The target is a LemA family protein from Planctomycetia.

Target sequence: MFALPNFGHGDSMEYLCIFLALVGLWLLGTWYYRAQQLKELSLRSTAEFGELKRQLTNRHVIVTHLADSIPGSFDPNFERQKLREVSQTAEDSLSIIDPRRPSADQIREFACRERELLILTRELVNSIKTEDELSRAHLVTSCIEGLDRANAQIGNHTSIYNTSALAYQNTKRTSFLRQRKSKEEFTIFDIED

Starting minibinder sequence: MDEIARMSVDEFRDFLKEEYGFGEDEEGEYFLDYSTRKYRLYKNGELDEDIFFPLIEFLLERR

Predicted starting complex, target first:
Amino acid sequence: MFALPNFGHGDSMEYLCIFLALVGLWLLGTWYYRAQQLKELSLRSTAEFGELKRQLTNRHVIVTHLADSIPGSFDPNFERQKLREVSQTAEDSLSIIDPRRPSADQIREFACRERELLILTRELVNSIKTEDELSRAHLVTSCIEGLDRANAQIGNHTSIYNTSALAYQNTKRTSFLRQRKSKEEFTIFDIED
Amino acid sequence: MDEIARMSVDEFRDFLKEEYGFGEDEEGEYFLDYSTRKYRLYKNGELDEDIFFPLIEFLLERR
């Protein structure tokens, strides 16, 4: 086996420059790809949280409609005004959450208000079911069916949002340093157990 | 309800006050504020039409 060391000075420098240019281009390409991924996941997570807010607002209105459809003389233990106030407090806490940056503190506060509303709503629905005349009223039955559909939609949109939010968090964690410093946070939404 | 859907938020509030007397008592003032807030959400696309309008029709019928 024969080997002779020969060096072409100009040729070696040109190949090194080409190699460094290709490495640089590859790094820019991967940076651009990750930036586009984060942008797409951010837009998707924002849109999905907005849709989740819409479904939660729908539920708040259905609950108020149900509460207002109950005759005042039918259940003396029913506190219509408290249900109205808790529903408004939950809606107020929801309305301040920017879908682009839903923070953990905002979601926790909303979750607390919404759980209180759901307890009162469940108590109302259970009371309705013990009253044969009221449980068969068309308006009341329609509201309860609407509530069941809203609950299903909220569960579905929660799952979709959480999937997108986790994908964003994972992509951000594995990105270049600059992309990892983004202030956008898509906190997991956890109201239903 | 097409006529109501074309109103601005301010026009909707005035419509409730003038046509139905909302805001004349404590219960009416509550419904005026509540309905106006939900109309704003509906106009912003944050509340579904098929959720909002049945409630409003119900409230107007009781007035």
């Amino acid at each position: 086996m024969f080997a002779l060391p020969n060096f072409g000075h100009g040729d070696s420098m040109e190949y090194l420059c080409i190699f460094l240019a290709l490495v640089g281009l590859w790094l820019l390409g991967t940076w651009y790809y990750r930036a586009q991924q984060l942008k797409e996941l951010s837009l998707r997570s924002t849109a999905e949280f907005g849709e989740l807010k819409r479904q939660l607002t729908n539920r708040h209105v259905i609950v108020t409609h149900l509460a207002d459809s109950i005759p005042g003389s039918f259940d003396p233990n029913f506190e219509r005004q408290k249900l109205r106030e808790v529903s408004q407090t939950a809606e107020d806490s929801l309305s301040i959450i920017d879908p682009r940056r839903p923070s953990a503190d905002q979601i926790r506060e909303f979750a607390c208000r919404e759980r209180e509303l759901l307890i009162l709503t469940r108590e109302l629905v259970n009371s309705i079911k013990t009253e044969d005349e009221l449980s068969r009223a068309h308006l009341v039955t329609s509201c309860i069916e609407g509530l069941d559909r809203a609950n299903a939609q909220i569960g579905n949109h929660t799952s979709i949002y959480n999937t997108s939010a986790l994908a964003y968090q994972n992509t951000k964690r594995t990105s270049f340093l600059r992309q990892r410093k983004s202030k956008e946070e898509f906190t997991i939404f956890d109201i239903e157990d | 309800m097409d006529e109501i859907a074309r109103m601005s938020v301010d026009e909707f509030r005035d419509f409730l006050k003038e046509e139905y007397g909302f805001g004349e008592d404590e219960e009416g003032e509550y419904f005026l504020d509540y309905s106006t807030r939900k109309y704003r959400l509906y106009k912003n696309g944050e509340l579904d039409e098929d959720i909002f309008f049945p409630l409003i029709e119900f409230l107007l019928e009781r007035r």

None of these binders has been made or assayed, and all structures and binding effects are predictions.

## Candidate 1: P54A

Pro54, in helix 4 of the starting binder, only grazes target His65. Predicted binding is improved by P54A, and this candidate becomes the running best. Ala54 makes the same marginal contact, so the gain may come from the backbone, since alanine generally suits a helix better than proline does.

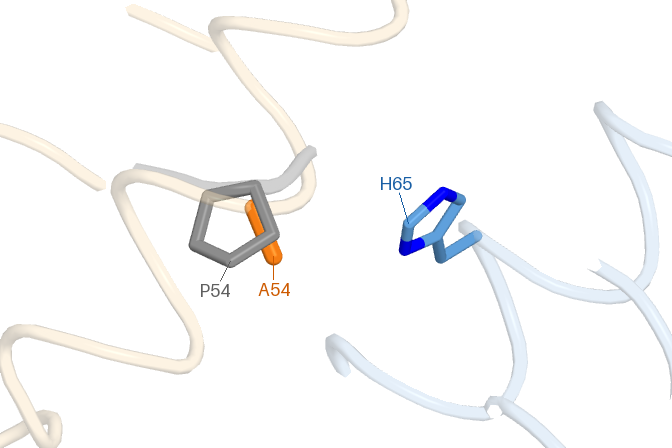
P54A beside target His65, with the old side chain in gray, the new one in orange and the target in blue. Each close-up shows one of several predicted models, with close polar atoms joined by dashes; the description keeps to bonds found in a majority of the models.

## Candidate 2: E46F

E46F replaces a binder loop glutamate that lightly touches target Arg54 and Thr57. The change is computed to be strongly unfavorable and is dropped. No reliable binding mode emerges. An aromatic ring may be a poor substitute for a negative charge near the target arginine.

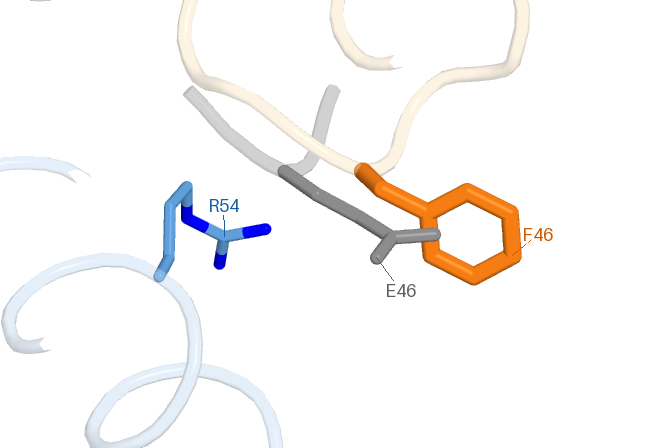
E46F with target Arg54.

## Candidate 3: Y34F

Binder Tyr34, in helix 3, rests against target Thr64 and hydrogen-bonds to it. Removing its hydroxyl through Y34F is predicted to be neutral, and the running best keeps tyrosine. Phe34 loses the bond but retains the packing, while binder Arg37 picks up contact with target Gln88. The ring therefore seems to matter more than the hydroxyl.

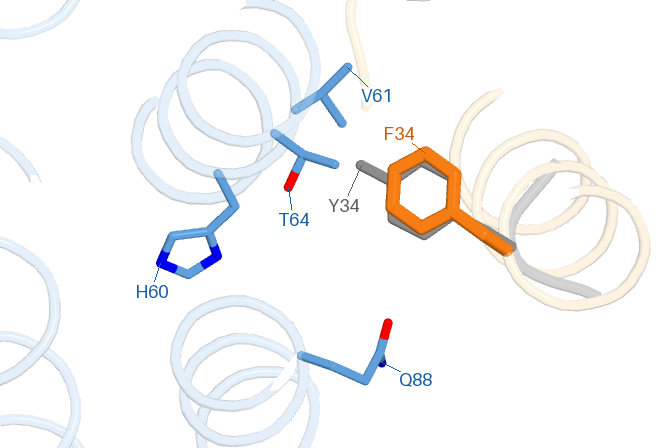
Y34F among target His60, Val61, Thr64 and Gln88.

## Candidate 4: L41D

L41D puts aspartate in binder helix 3, where Leu41 brushes target Thr57 and Glu91. The predicted effect is large and negative, so leucine stays. The binder cannot be placed with confidence, perhaps because the new carboxylate repels target Glu91 or because leucine supports the binder's own fold.

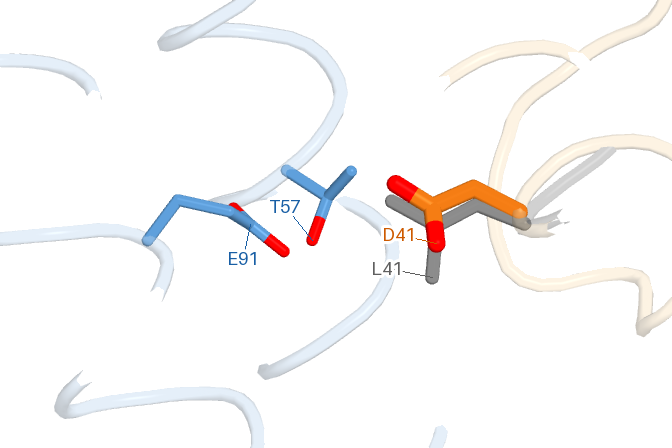
L41D overlaid on the earlier design's pose, with target Thr57 and Glu91.

## Candidate 5: L41D and E46F

This candidate combines L41D and E46F, replacing binder Leu41, near target Thr57 and Glu91, and binder Glu46, near target Arg54 and Thr57. Predicted binding is greatly reduced, and neither change is kept. The complex is again uncertain, as it is with each change alone, so neither appears to compensate for the other.

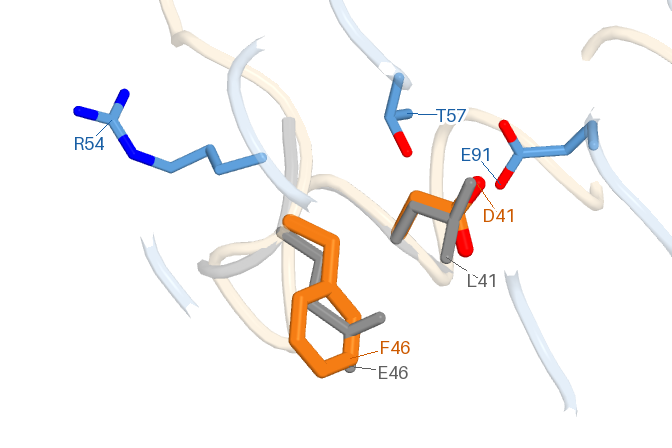
L41D and E46F overlaid on the earlier design's pose, with target Arg54, Thr57 and Glu91.

## Candidate 6: K38L

Lys38 in binder helix 3 lies against target Val61. K38L is expected to reduce affinity sharply and is set aside. There is no dependable pose to explain the loss. Although leucine is a plausible partner for valine, it may lack the reach, flexibility or positive charge that this position needs.

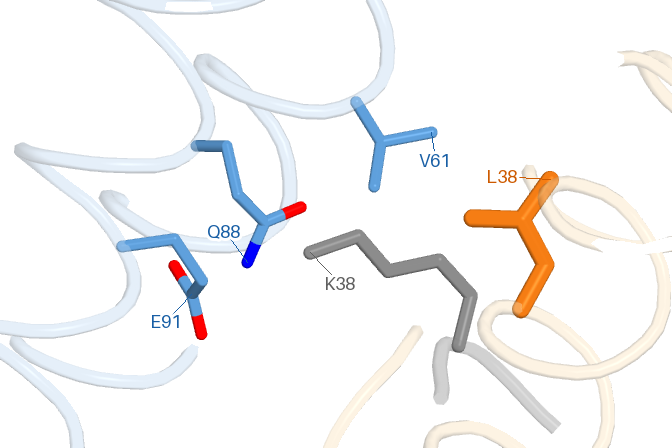
K38L with target Val61, Gln88 and Glu91.

## Candidate 7: L55T

L55T shortens a side chain in binder helix 4 that contacts target Val61 and His65. It is predicted to be highly deleterious, and the running best stands. Thr55 reaches target Val61 only, and binder Tyr34 loses its hydrogen bond to target Thr64, although binder Arg37 and Leu41 gain packing against target Gln88 and Glu91, respectively. The small, polar, β-branched threonine probably underfills the site and suits the helix less well.

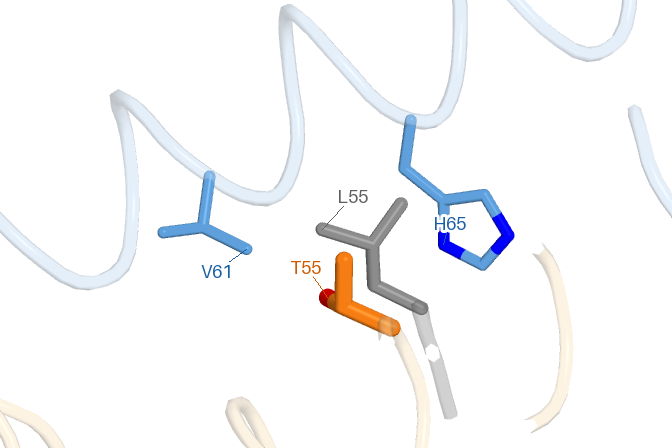
L55T with target Val61 and His65.

## Candidate 8: L47N

Binder loop residue Leu47 covers target Thr57, Asn58 and Val61. With L47N, predicted binding is much reduced, and leucine is retained. No convincing complex forms in the model. Asparagine is similar in size but polar, which suggests that this patch needs a hydrophobic partner.

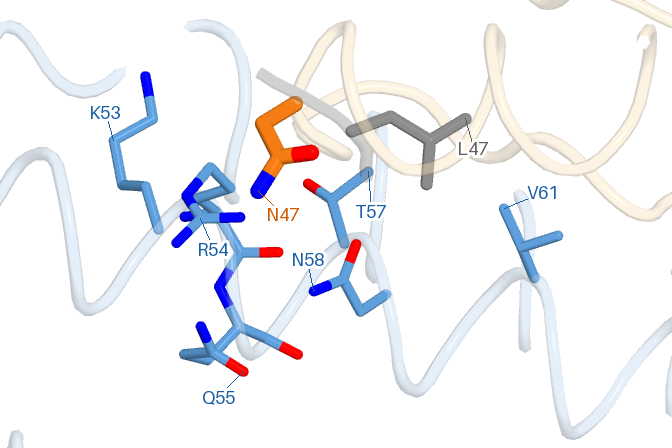
L47N overlaid on the earlier design's pose, with target residues including Thr57, Asn58 and Val61.

## Candidate 9: L41D and I56L

Here L41D, at the binder position that skims target Thr57 and Glu91, accompanies I56L in helix 4, where Ile56 has no persistent target contact. The pair is computed to be very unfavorable and is discarded. The binding mode is unresolved. Because L41D alone produces a large loss, the result says little about I56L.

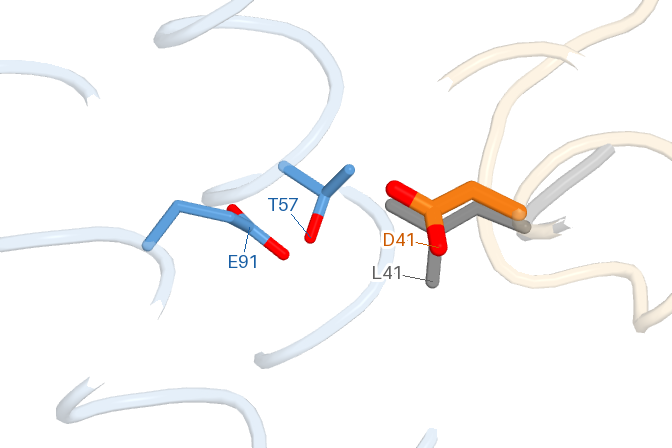
L41D overlaid on the earlier design's pose, beside target Thr57 and Glu91.

## Candidate 10: F31M

F31M exchanges a ring in binder helix 3, seated against target Asp68, for a flexible chain. Predicted binding is essentially unchanged, and the change is not adopted. Met31 has no lasting target contact. Also lost are the hydrogen bond from binder Tyr34 to target Thr64, the salt bridge from binder Arg37 to target Asp92, and the packing of binder Leu55 against target His65. In possible compensation, binder Tyr30 hydrogen-bonds to target Arg84 and binder Leu41 settles against target Glu91.

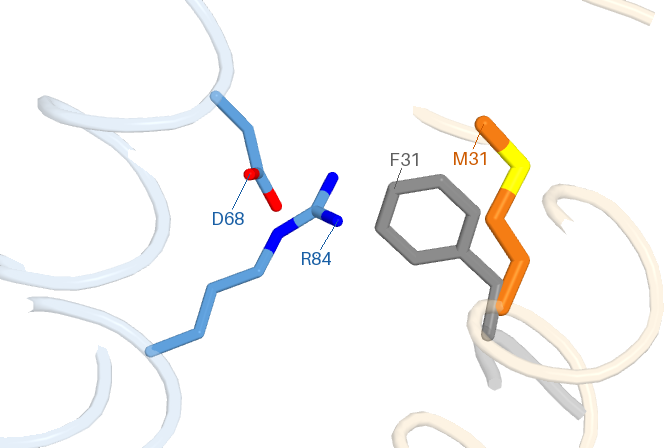
F31M with target Asp68 and Arg84.

## Candidate 11: E46D and A54V

E46D shortens the binder loop residue bordering target Arg54 and Thr57, while A54V enlarges the helix 4 residue that grazes target His65. Together they have a strongly negative predicted effect, and both are dropped. No trustworthy pose is obtained. Aspartate may hold its charge too close to the backbone, or valine may destabilize the helix, but the two contributions cannot be separated.

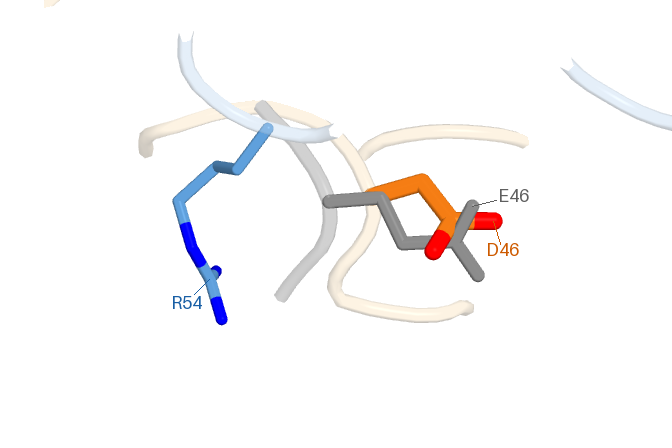
E46D with target Arg54.

## Candidate 12: Y30M

Tyr30 in binder helix 3 leans on target Arg84. Y30M is expected to reduce affinity substantially, so tyrosine remains. Met30 makes only faint contact with target Gln81. Binder Glu27 loses its salt bridge to target Arg84, binder Phe31 its packing against target Asp68, and binder Tyr34 its hydrogen bond to target Thr64. The ring at position 30 may thus help seat this whole stretch of helix.

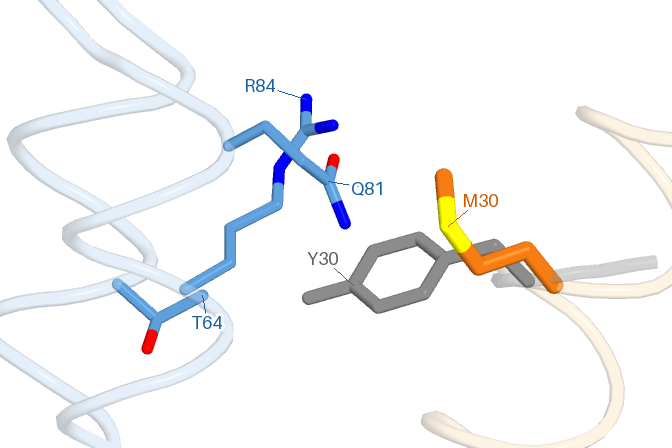
Y30M with target Thr64, Gln81 and Arg84.

## Candidate 13: F31Y

F31Y adds a hydroxyl to the binder ring that meets target Asp68. The change is predicted to be beneficial and joins P54A in the running best. Tyr31 preserves the packing and forms hydrogen bonds to target Asp68 and Arg84. The likely advantage is that it engages these charged side chains without giving up the fit of the ring.

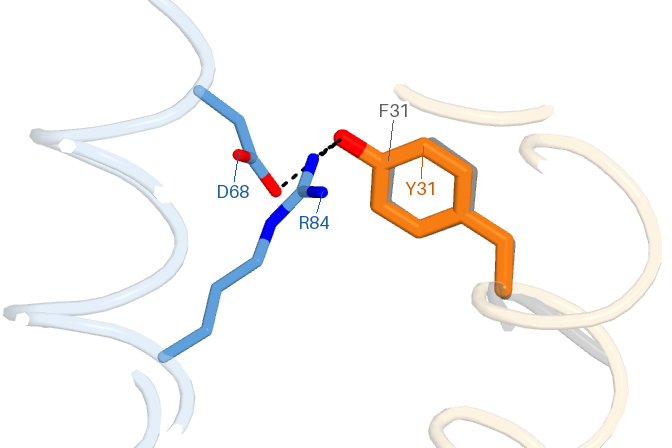
F31Y with target Asp68 and Arg84.

## Candidate 14: L41D

L41D is now made in the Tyr31 background, where binder Leu41 still lightly touches target Thr57 and Glu91. Predicted binding is severely reduced, and the change is rejected. Once more the binder has no well-defined placement, suggesting that the added hydrogen bonds cannot offset an aspartate here.

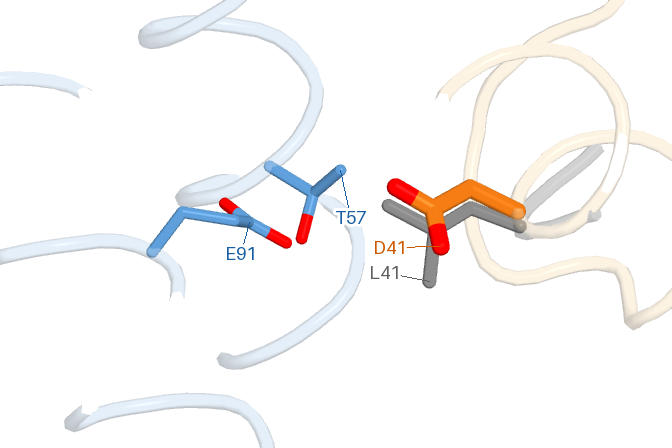
L41D overlaid on the earlier design's pose, near target Thr57 and Glu91.

## Candidate 15: L55Y and I56L

L55Y and I56L alter neighbors in binder helix 4, where Leu55 contacts target Val61 and His65 and Ile56 has no stable target partner. The combination is computed to be favorable, and both changes enter the running best. Tyr55 spans target Val61, Thr64, His65 and Asp68 and hydrogen-bonds to Asp68, while binder Tyr31 gives up its own bond to that residue. Leu56 still makes no regular contact. The broader reach of tyrosine is the likelier source of the gain, although neither change is examined alone.

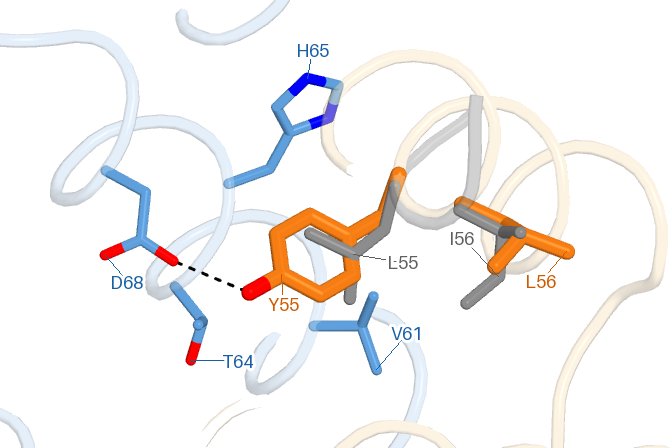
L55Y and I56L with target Val61, Thr64, His65 and Asp68.

## Candidate 16: G45R and E46K

G45R and E46K place positive charges in the binder loop, where Gly45 grazes target Arg54 and Glu46 skirts target Lys53, Arg54 and Thr57. The pair is predicted to be strongly deleterious and is not carried forward. No reliable complex results. Repulsion from target Lys53 and Arg54 is plausible, as is the loss of a loop shape that needs glycine, and neither change can be singled out.

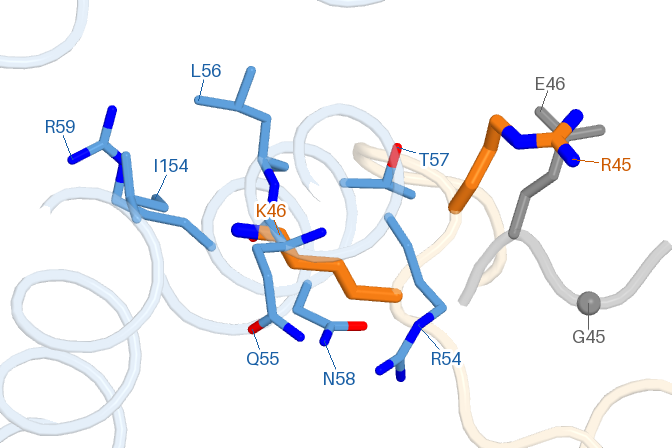
G45R and E46K overlaid on the earlier design's pose, with target residues including Arg54, Thr57 and Asn58.

## Final design

Candidate 15 is the best overall, carrying F31Y, P54A, L55Y and I56L. Its predicted binding is greatly improved over the start, and its interface is modelled with confidence.

Final sequence: MDEIARMSVDEFRDFLKEEYGFGEDEEGEYYLDYSTRKYRLYKNGELDEDIFFAYLEFLLERR

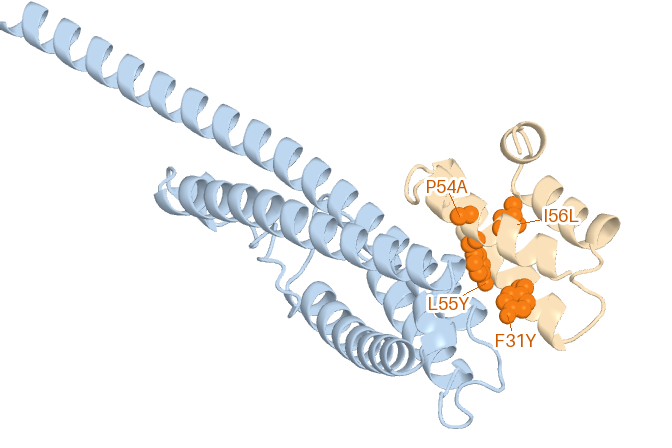
The final complex, with the target in pale blue, the binder in pale orange and the side chains that differ from the start as orange spheres.

## What the target wants from a binder

The predictions favor large hydrophobic or aromatic side chains along the target helix from Thr57 to Ser69. Binder Leu47 and Ile51 cover target Asn58 and Val61, binder Tyr55 extends from target Val61 to Asp68, and binder Phe58 meets target His65, Asp68, Ser69 and Leu139. In binder helix 3, they favor tyrosine at 30 against target Arg84, tyrosine at 31 between target Asp68 and Arg84, tyrosine or phenylalanine at 34 against target Thr64, and lysine over leucine at 38.

Acidic binder residues flank this packing. Glu27 pairs with target Arg84, and Asp48 pairs with target Arg54 while hydrogen-bonding to target Asn58. Like binder Ile51 and Phe58, they are never varied, so their roles are inferred from contacts alone.

Binder positions with little target contact also matter, with alanine favored over proline at 54 and with Leu41 and Glu46 best left in place. The predictions disfavor methionine at 30, aspartate at 41, phenylalanine at 46, asparagine at 47, threonine at 55, the combination of Asp46 and Val54, and a pair of basic loop residues facing target Lys53 and Arg54.